Client: The target is a DUF4176 domain-containing protein from Listeria: MLLSVGSVVYLNEGRVKIVIMTRYPLVEAENKKMYFDYMGSKFPEGLDPKQTIYFNEENIDSVVFEGYQDEEEKRYQVVLQELVKNSEYEKGAVSSILRT

The starting nanobody is: QVQLQESGGGLVQAGGSLRLSCAASGFVSRIDATGWYRQAPGKEREFVAAIRKDGITKYADSVKGRFTISRDNAKNTVYLQMNSLKPEDTAVYYCAALEVTKSGYVVYWGQGTQVTVSS

A model of the two together, with the target as the first chain:
């Protein structure tokens, strides 16, 4: 299960809070599309179109706040699980985003 | 921590040339790659070209042989030489820099520069 939109985390060795904006973001680099678990922005500034941060569950050190969740979010978690399971794209990692 | 400023866009006739510049400032030593993306009205942003810190370059098929990416490390500037321009190259061109960290991937974007190719 992925964290909901609006969740606030610290990343490994990070001192700045990150607010989760997107789950299953697609990133295109060098004609290759990859996905990550999350895209986020610095808290409290919020979305910055000039700086975006992509990361995976293993990059999260701690969860400061879990975002809003309701039945719609629970149903969407099933959609997210299927998107990840059936993804035609590779999951992004440190070594993969600029290899191609 | 990194700021990008594009320049060199403008209006040019088909068959002409332009050179775009992307000047980086701030913690520039952390940049692992710099590239160009473009977005035409009503279309998704698409990859154009990139140059890695180790010097490896990559190009979209649509620009191979016409566009050349290069870097001047002394000026912390990446260039995109665009030759044999076509009307379909009309777009806003964005510079992007990638910083790979232990905590994730950070992408920095410039504001964009307009390139218009008239027939």
């Amino acid at each position: 299960m992925l964290l909901s939109v609006g969740s606030v985390v610290y990343l490994n060795e990070g001192r700045v809070k990150i607010v989760i904006m997107t789950r299953y973001p697609l990133v295109e680099a060098e004609n290759k599309k990859m996905y990550f678990d999350y895209m986020g922005s610095k808290f409290p500034e919020g979305l910055d179109p000039k700086q975006t941060i992509y990361f995976n569950e293993e990059n999260i050190d701690s969860v400061v706040f879990e975002g809003y969740q309701d039945e719609e979010e629970k149903r969407y978690q099933v959609v997210l699980q299927e998107l990840v399971k059936n993804s035609e794209y590779e999951k992004g990692a440190v070594s993969s985003i600029l290899r191609t | 921590q990194v700021q990008l400023q594009e320049s060199g866009g403008g209006l040019v006739q088909a068959g002409g040339s332009l050179r775009l510049s992307c000047a980086a400032s701030g913690f520039v030593s952390r940049i692992d790659a710099t590239g160009w993306y473009r977005q035409a009205p009503g279309k998704e942003r698409e990859f154009v070209a990139a140059i890695r810190k180790d010097g490896i370059t990559k190009y979209a098929d649509s620009v191979k042989g016409r566009f050349t990416i290069s870097r001047d490390n002394a000026k912390n500037t990446v260039y995109l030489q665009m030759n044999s321009l076509k009307p379909e190259d009309t777009a806003v061109y964005y510079c992007a820099a990638l910083e790979v960290t232990k905590s994730g991937y950070v992408v920095y974007w410039g504001q964009g520069t307009q390139v218009t190719v008239s027939s």

Consultant: All structures and binding outcomes here are computed predictions, not measurements.

Client: The first trial is V107I, numbering sequentially along each chain. In the binder's CDR3, Val107 pairs its backbone with target Thr52 and rests against target Tyr54.

Consultant: It ranks higher and becomes the incumbent. Ile107 keeps both contacts, and binder Asp32 now meets target Leu98. The extra carbon probably fills the space beside the aromatic ring better.

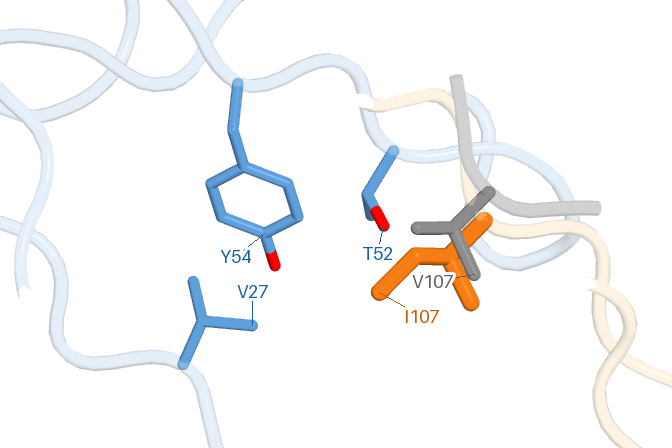
V107I, with the old side chain gray, the new one orange, and target Val27, Thr52 and Tyr54 blue. These views use one predicted model apiece and draw its polar contacts as dashes; a bond that most other predictions lack is treated as absent in the text.

Client: What about S103R? Binder Ser103 touches target Leu11 and hydrogen-bonds to the backbone of target Asn12.

Consultant: Predicted affinity decreases, so serine stays. Arginine reaches both residues but loses the hydrogen bond, suggesting that a short donor suits this spot.

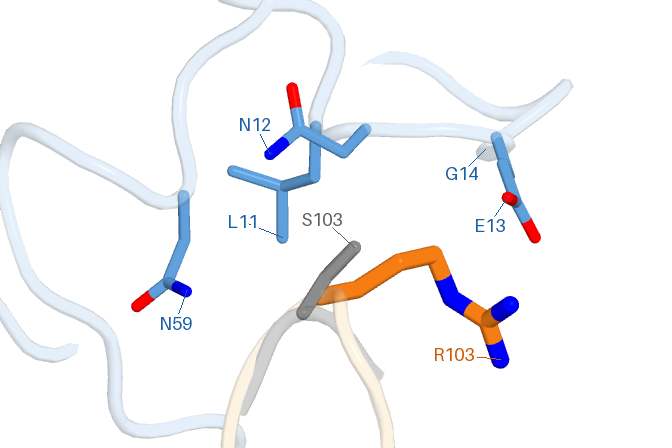
S103R beside target Leu11, Asn12 and Glu13.

Client: And I107L, at the isoleucine contacting target Thr52 and Tyr54?

Consultant: It ranks about the same, and the incumbent stands. Leucine makes the same contacts, so hydrophobic bulk seems to matter more than where the chain branches.

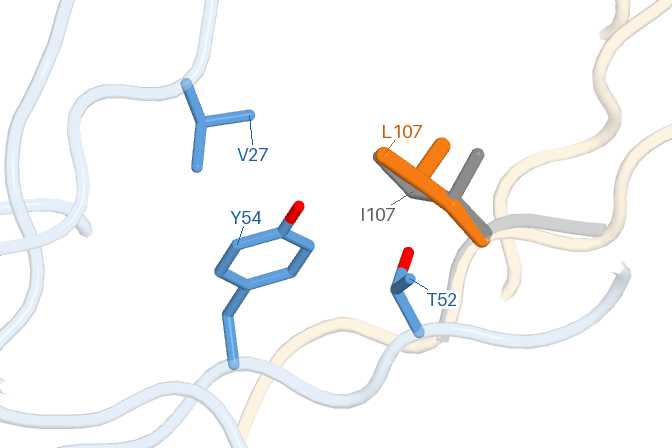
I107L near target Val27, Thr52 and Tyr54.

Client: Next door, binder Val106 lies against target Gln51 and Ile53. What does V106S do?

Consultant: Predicted affinity holds steady, and valine is kept. Serine only grazes target Gln51, Thr52 and Ile53, but binder Tyr108 gains a hydrogen bond to that glutamine, which may compensate.

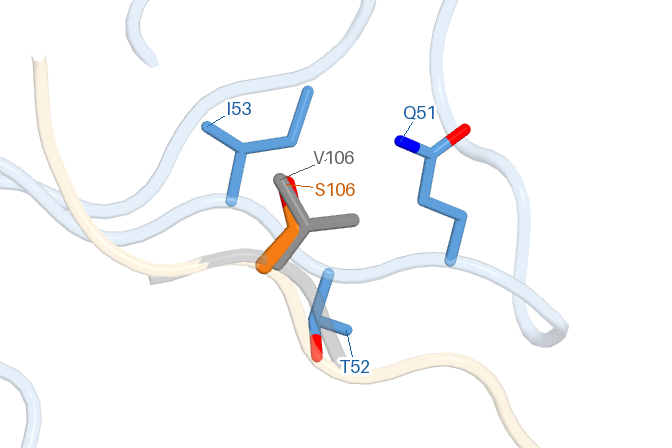
V106S with target Gln51, Thr52 and Ile53.

Client: How about V100I+I107T? In CDR3, Val100 touches target Val94 and Leu98, while Ile107 contacts target Thr52 and Tyr54.

Consultant: This is expected to be a weaker binder and is dropped. The old contacts persist, binder Ile100 and Leu98 reach target Ile97, and Thr107 adds a hydrogen bond to target Thr52. A polar group beside target Tyr54 may cost more than these gains provide, though neither change is isolated.

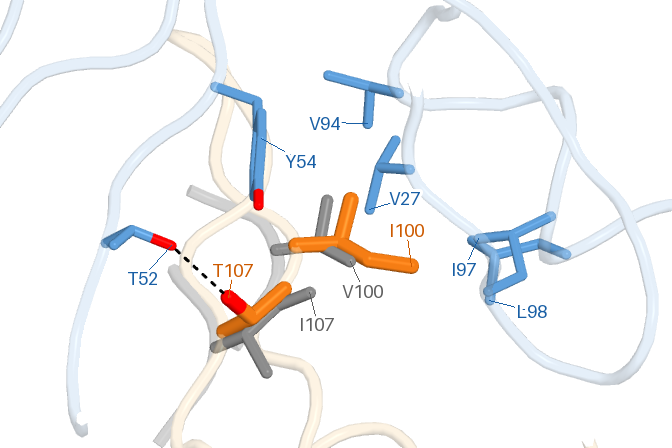
V100I+I107T among target Thr52, Tyr54, Val94, Ile97 and Leu98.

Client: What if V106A trims the valine lying on target Gln51 and Ile53?

Consultant: It ranks far lower, so the incumbent remains. No reliable bound arrangement emerges, which leaves no contacts to explain the drop.

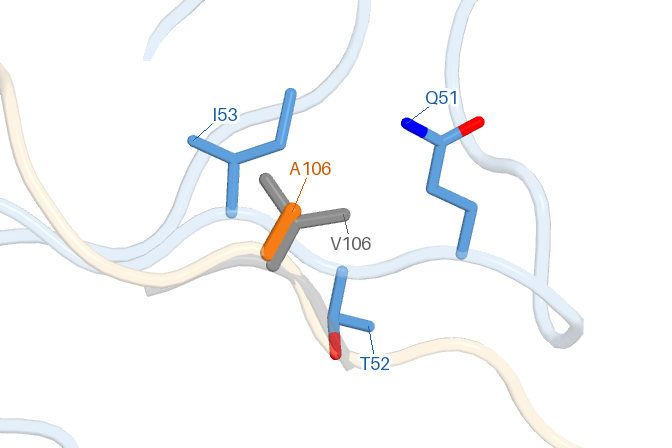
V106A alongside target Gln51, Thr52 and Ile53.

Client: Next is D32N+K58Y. Asp32 in CDR1 touches target Leu98, and Lys58 in CDR2 touches target Glu30.

Consultant: Predicted affinity increases, and both changes join the incumbent. Tyr58 lies against target Glu30, while Asn32 has no consistent contact. The ring may offer a broader packing surface, but either change could be responsible.

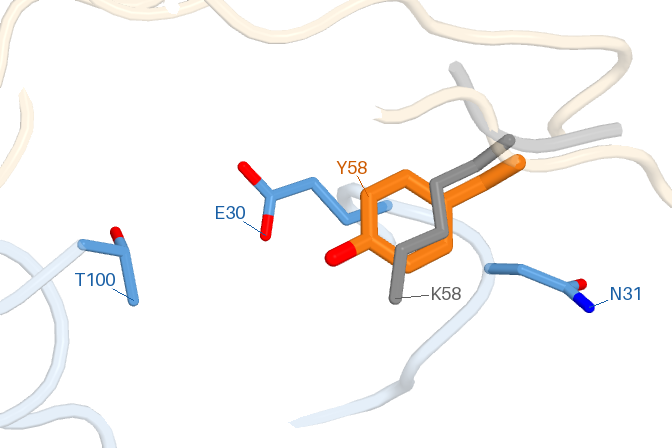
K58Y near target Glu30, Asn31 and Thr100.

Client: And R52Y+Y59R in CDR2? Arg52 now touches target Glu30, and Tyr59's backbone hydrogen-bonds to target Asn31.

Consultant: The pair ranks far lower and is discarded. Tyr52 still meets target Glu30, but binder Phe47 loses it, and Arg59 hardly reaches target Asn31. Binder Lys102 gains a backbone hydrogen bond to target Asn59. Losing the positive charge near the glutamate, the bond at position 59, or both could explain the fall.

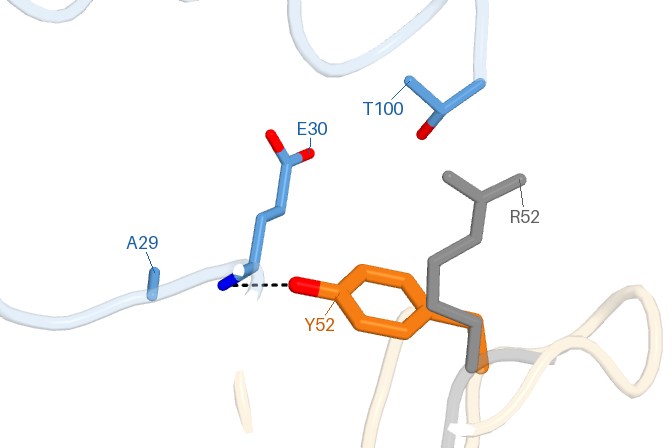
R52Y beside target Ala29, Glu30 and Thr100.

Client: What happens with I107V, returning to valine where isoleucine contacts target Thr52 and Tyr54?

Consultant: Predicted affinity decreases, so Ile107 stays. The partners are unchanged, and as in the first trial, the larger side chain presumably fits more snugly.

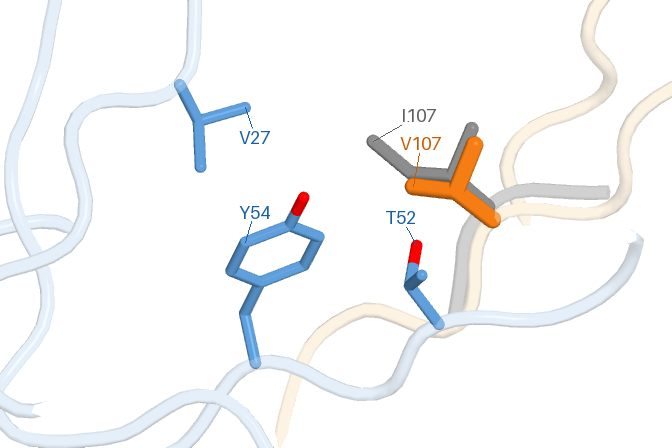
I107V with target Val27, Thr52 and Tyr54.

Client: How does R52Q fare, replacing the arginine against target Glu30?

Consultant: It ranks lower and is set aside. Glutamine touches that glutamate and even hydrogen-bonds to it. Both neutral replacements occur in lower-ranked designs, which suggests that the positive charge matters.

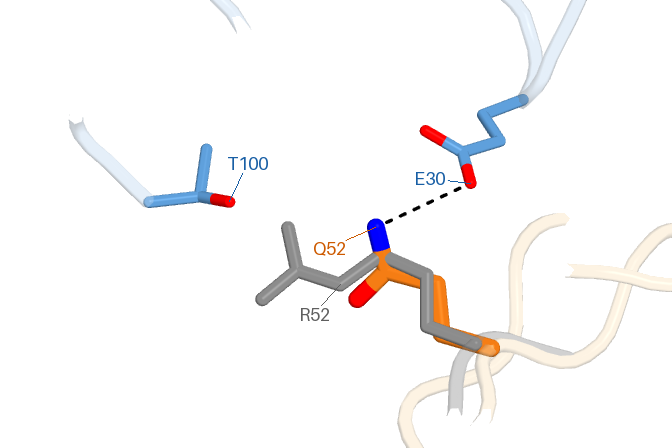
R52Q near target Glu30 and Thr100.

Client: And K102R? In the incumbent's CDR3, Lys102 only brushes target Glu13, Asn59 and Val94.

Consultant: The ranking is essentially unchanged, and lysine remains. Arginine skims target Glu13 and Asn59, so this loose contact apparently accepts either positive side chain.

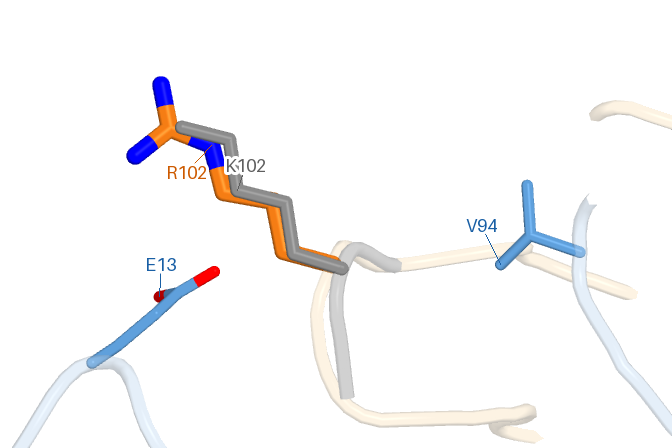
K102R beside target Glu13 and Val94.

Client: What about Y59S+Y105N? Tyr59's backbone bonds to target Asn31. Tyr105 in CDR3 sits among target Met34, Phe36, Tyr54 and Ile97, pairing backbones with Tyr54.

Consultant: This is expected to be a much weaker binder and is not kept. Both backbone bonds survive. Asn105 hydrogen-bonds to the backbones of target Ala93 and Val94 and touches Val94 and Ile97, but loses the aromatic packing. Elsewhere, binder Glu44 gains a salt bridge to target Lys33, while binder Tyr37 stops packing against target Glu28. A polar amide in a hydrophobic patch is the likely cost, although Ser59 may contribute.

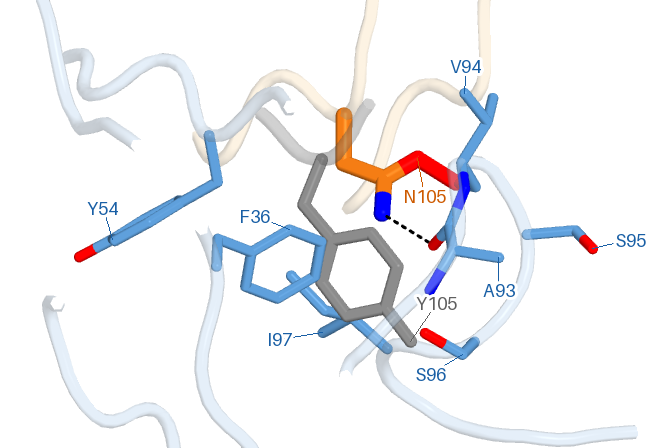
Y105N among target Phe36, Tyr54, Ala93, Val94 and Ile97.

Client: And Y105L alone, replacing the same ring among target Met34, Phe36, Tyr54 and Ile97?

Consultant: Predicted affinity increases greatly, making this the incumbent. Leu105 touches target Phe36 and Ile97 and keeps the backbone pairing. Binder Asn32 and Ala33 now reach target Leu98, and binder Arg52 forms a salt bridge with target Glu30, though Tyr37 again loses its packing. A compact hydrophobic residue may let the whole binder settle better.

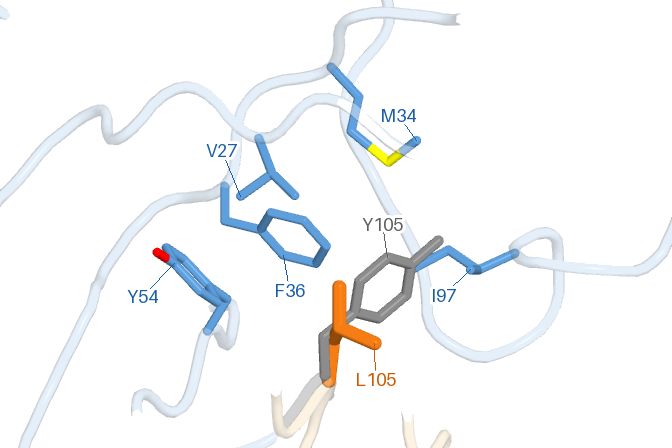
Y105L with target Met34, Phe36, Tyr54 and Ile97.

Client: What does V106A do in this incumbent, where valine still lies on target Gln51 and Ile53?

Consultant: This time it ranks about level, and valine stays. Alanine makes only faint contact with target Thr52 and Ile53. Binder Trp109 loses a hydrogen bond to target Thr52, perhaps offset as binder Arg52 bonds to target Arg99's backbone and binder Gln111 meets target Lys50. The effect of this change seems to depend on the surrounding sequence.

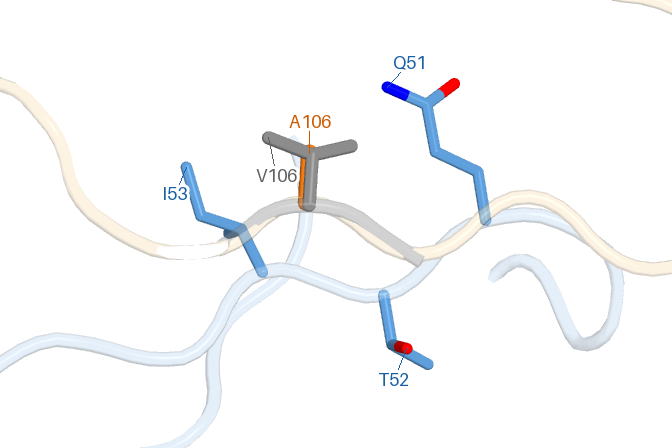
V106A near target Gln51, Thr52 and Ile53.

Client: And Y58K, restoring lysine where tyrosine leans on target Glu30?

Consultant: Predicted affinity is about the same, so Tyr58 is retained. Lysine just grazes target Glu30 and Thr100, while binder Arg52 and Leu105 gain packing against target Glu30 and Tyr54, respectively. The ring looks dispensable here, which cautions against crediting it for the earlier paired gain.

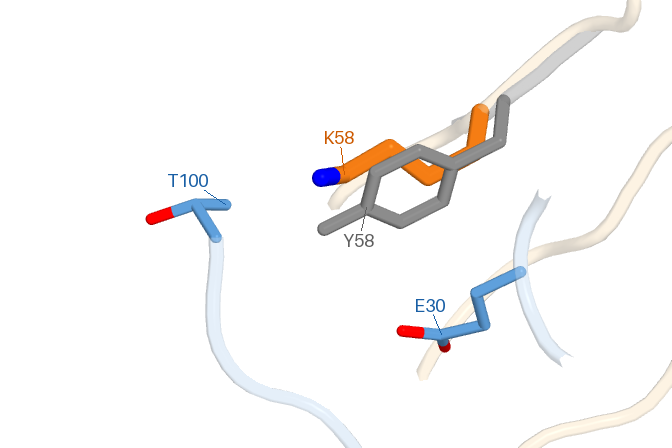
Y58K beside target Glu30 and Thr100.

Client: How about G104Y? Gly104 in CDR3 has only glancing contact with target Tyr54, Phe55 and Val94.

Consultant: This is expected to be a stronger binder and becomes the incumbent. Tyr104 lies against target Leu11 and Ile53, probably covering hydrophobic surface that glycine leaves open. Binder Tyr37, Leu98 and Leu105 also gain packing against target Glu28, Leu98 and Tyr54, respectively.

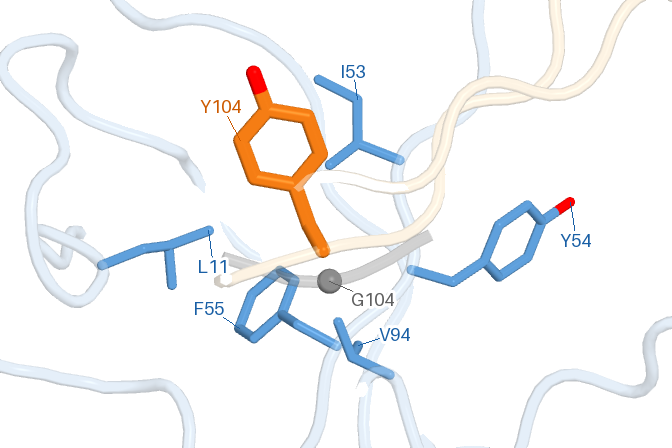
G104Y among target Leu11, Ile53, Tyr54, Phe55 and Val94.

Client: And I107S, where isoleucine pairs with target Thr52 and rests on target Tyr54?

Consultant: Predicted affinity decreases sharply, and the incumbent stands. Serine keeps the backbone bond but loses the ring contact, and binder Trp109 loses its hydrogen bond to target Thr52. Backbone pairing apparently needs hydrophobic support here.

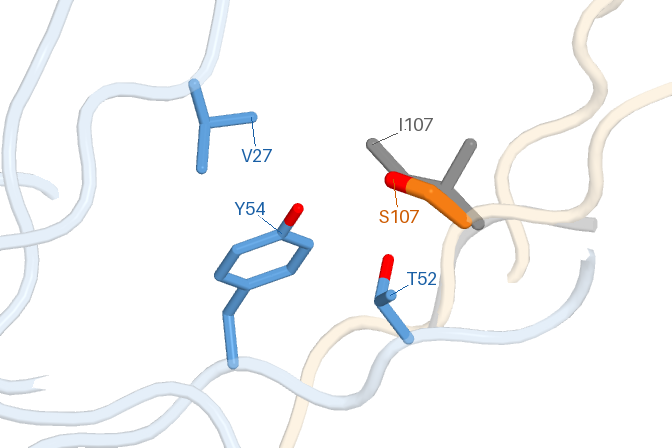
I107S with target Val27, Thr52 and Tyr54.

Client: Which design is best overall?

Consultant: The one carrying D32N+K58Y+G104Y+Y105L+V107I ranks far higher than the start, with a confidently predicted interface: QVQLQESGGGLVQAGGSLRLSCAASGFVSRINATGWYRQAPGKEREFVAAIRKDGITYYADSVKGRFTISRDNAKNTVYLQMNSLKPEDTAVYYCAALEVTKSYLVIYWGQGTQVTVSS

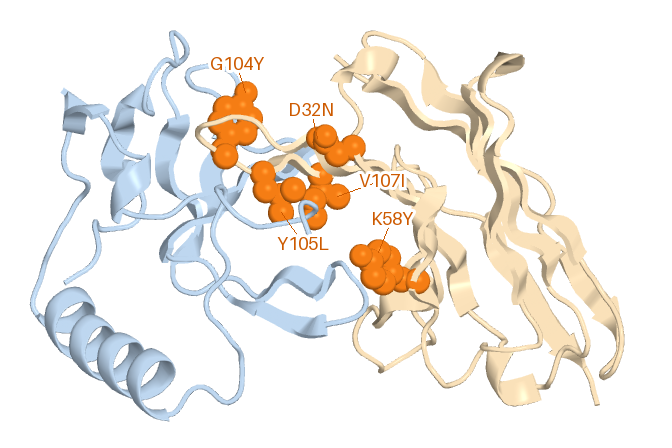
The final complex, with the target pale blue, the binder pale orange, and side chains that differ from the start as orange spheres.

Client: So what does this target want from a binder?

Consultant: The predictions favor backbone pairing from binder positions 105, 107 and 109 to target Tyr54, Thr52 and Lys50, supported by hydrophobic side chains. That means tyrosine at 104 against target Leu11 and Ile53, leucine at 105 against target Phe36 and Tyr54, and isoleucine or leucine at 107 against that same tyrosine. Around this core, they favor binder Arg52 opposite target Glu30 and binder Ser103 bonded to target Asn12's backbone.

Binder position 102 accepts lysine or arginine, and 58 accepts tyrosine or lysine in the design carrying Leu105. Alanine at 106 is risky, depending on context. The predictions argue against small or polar residues at 107, arginine at 103, losing the charge at 52 and, less certainly, asparagine at 105. Extra hydrogen bonds alone do not ensure a higher rank.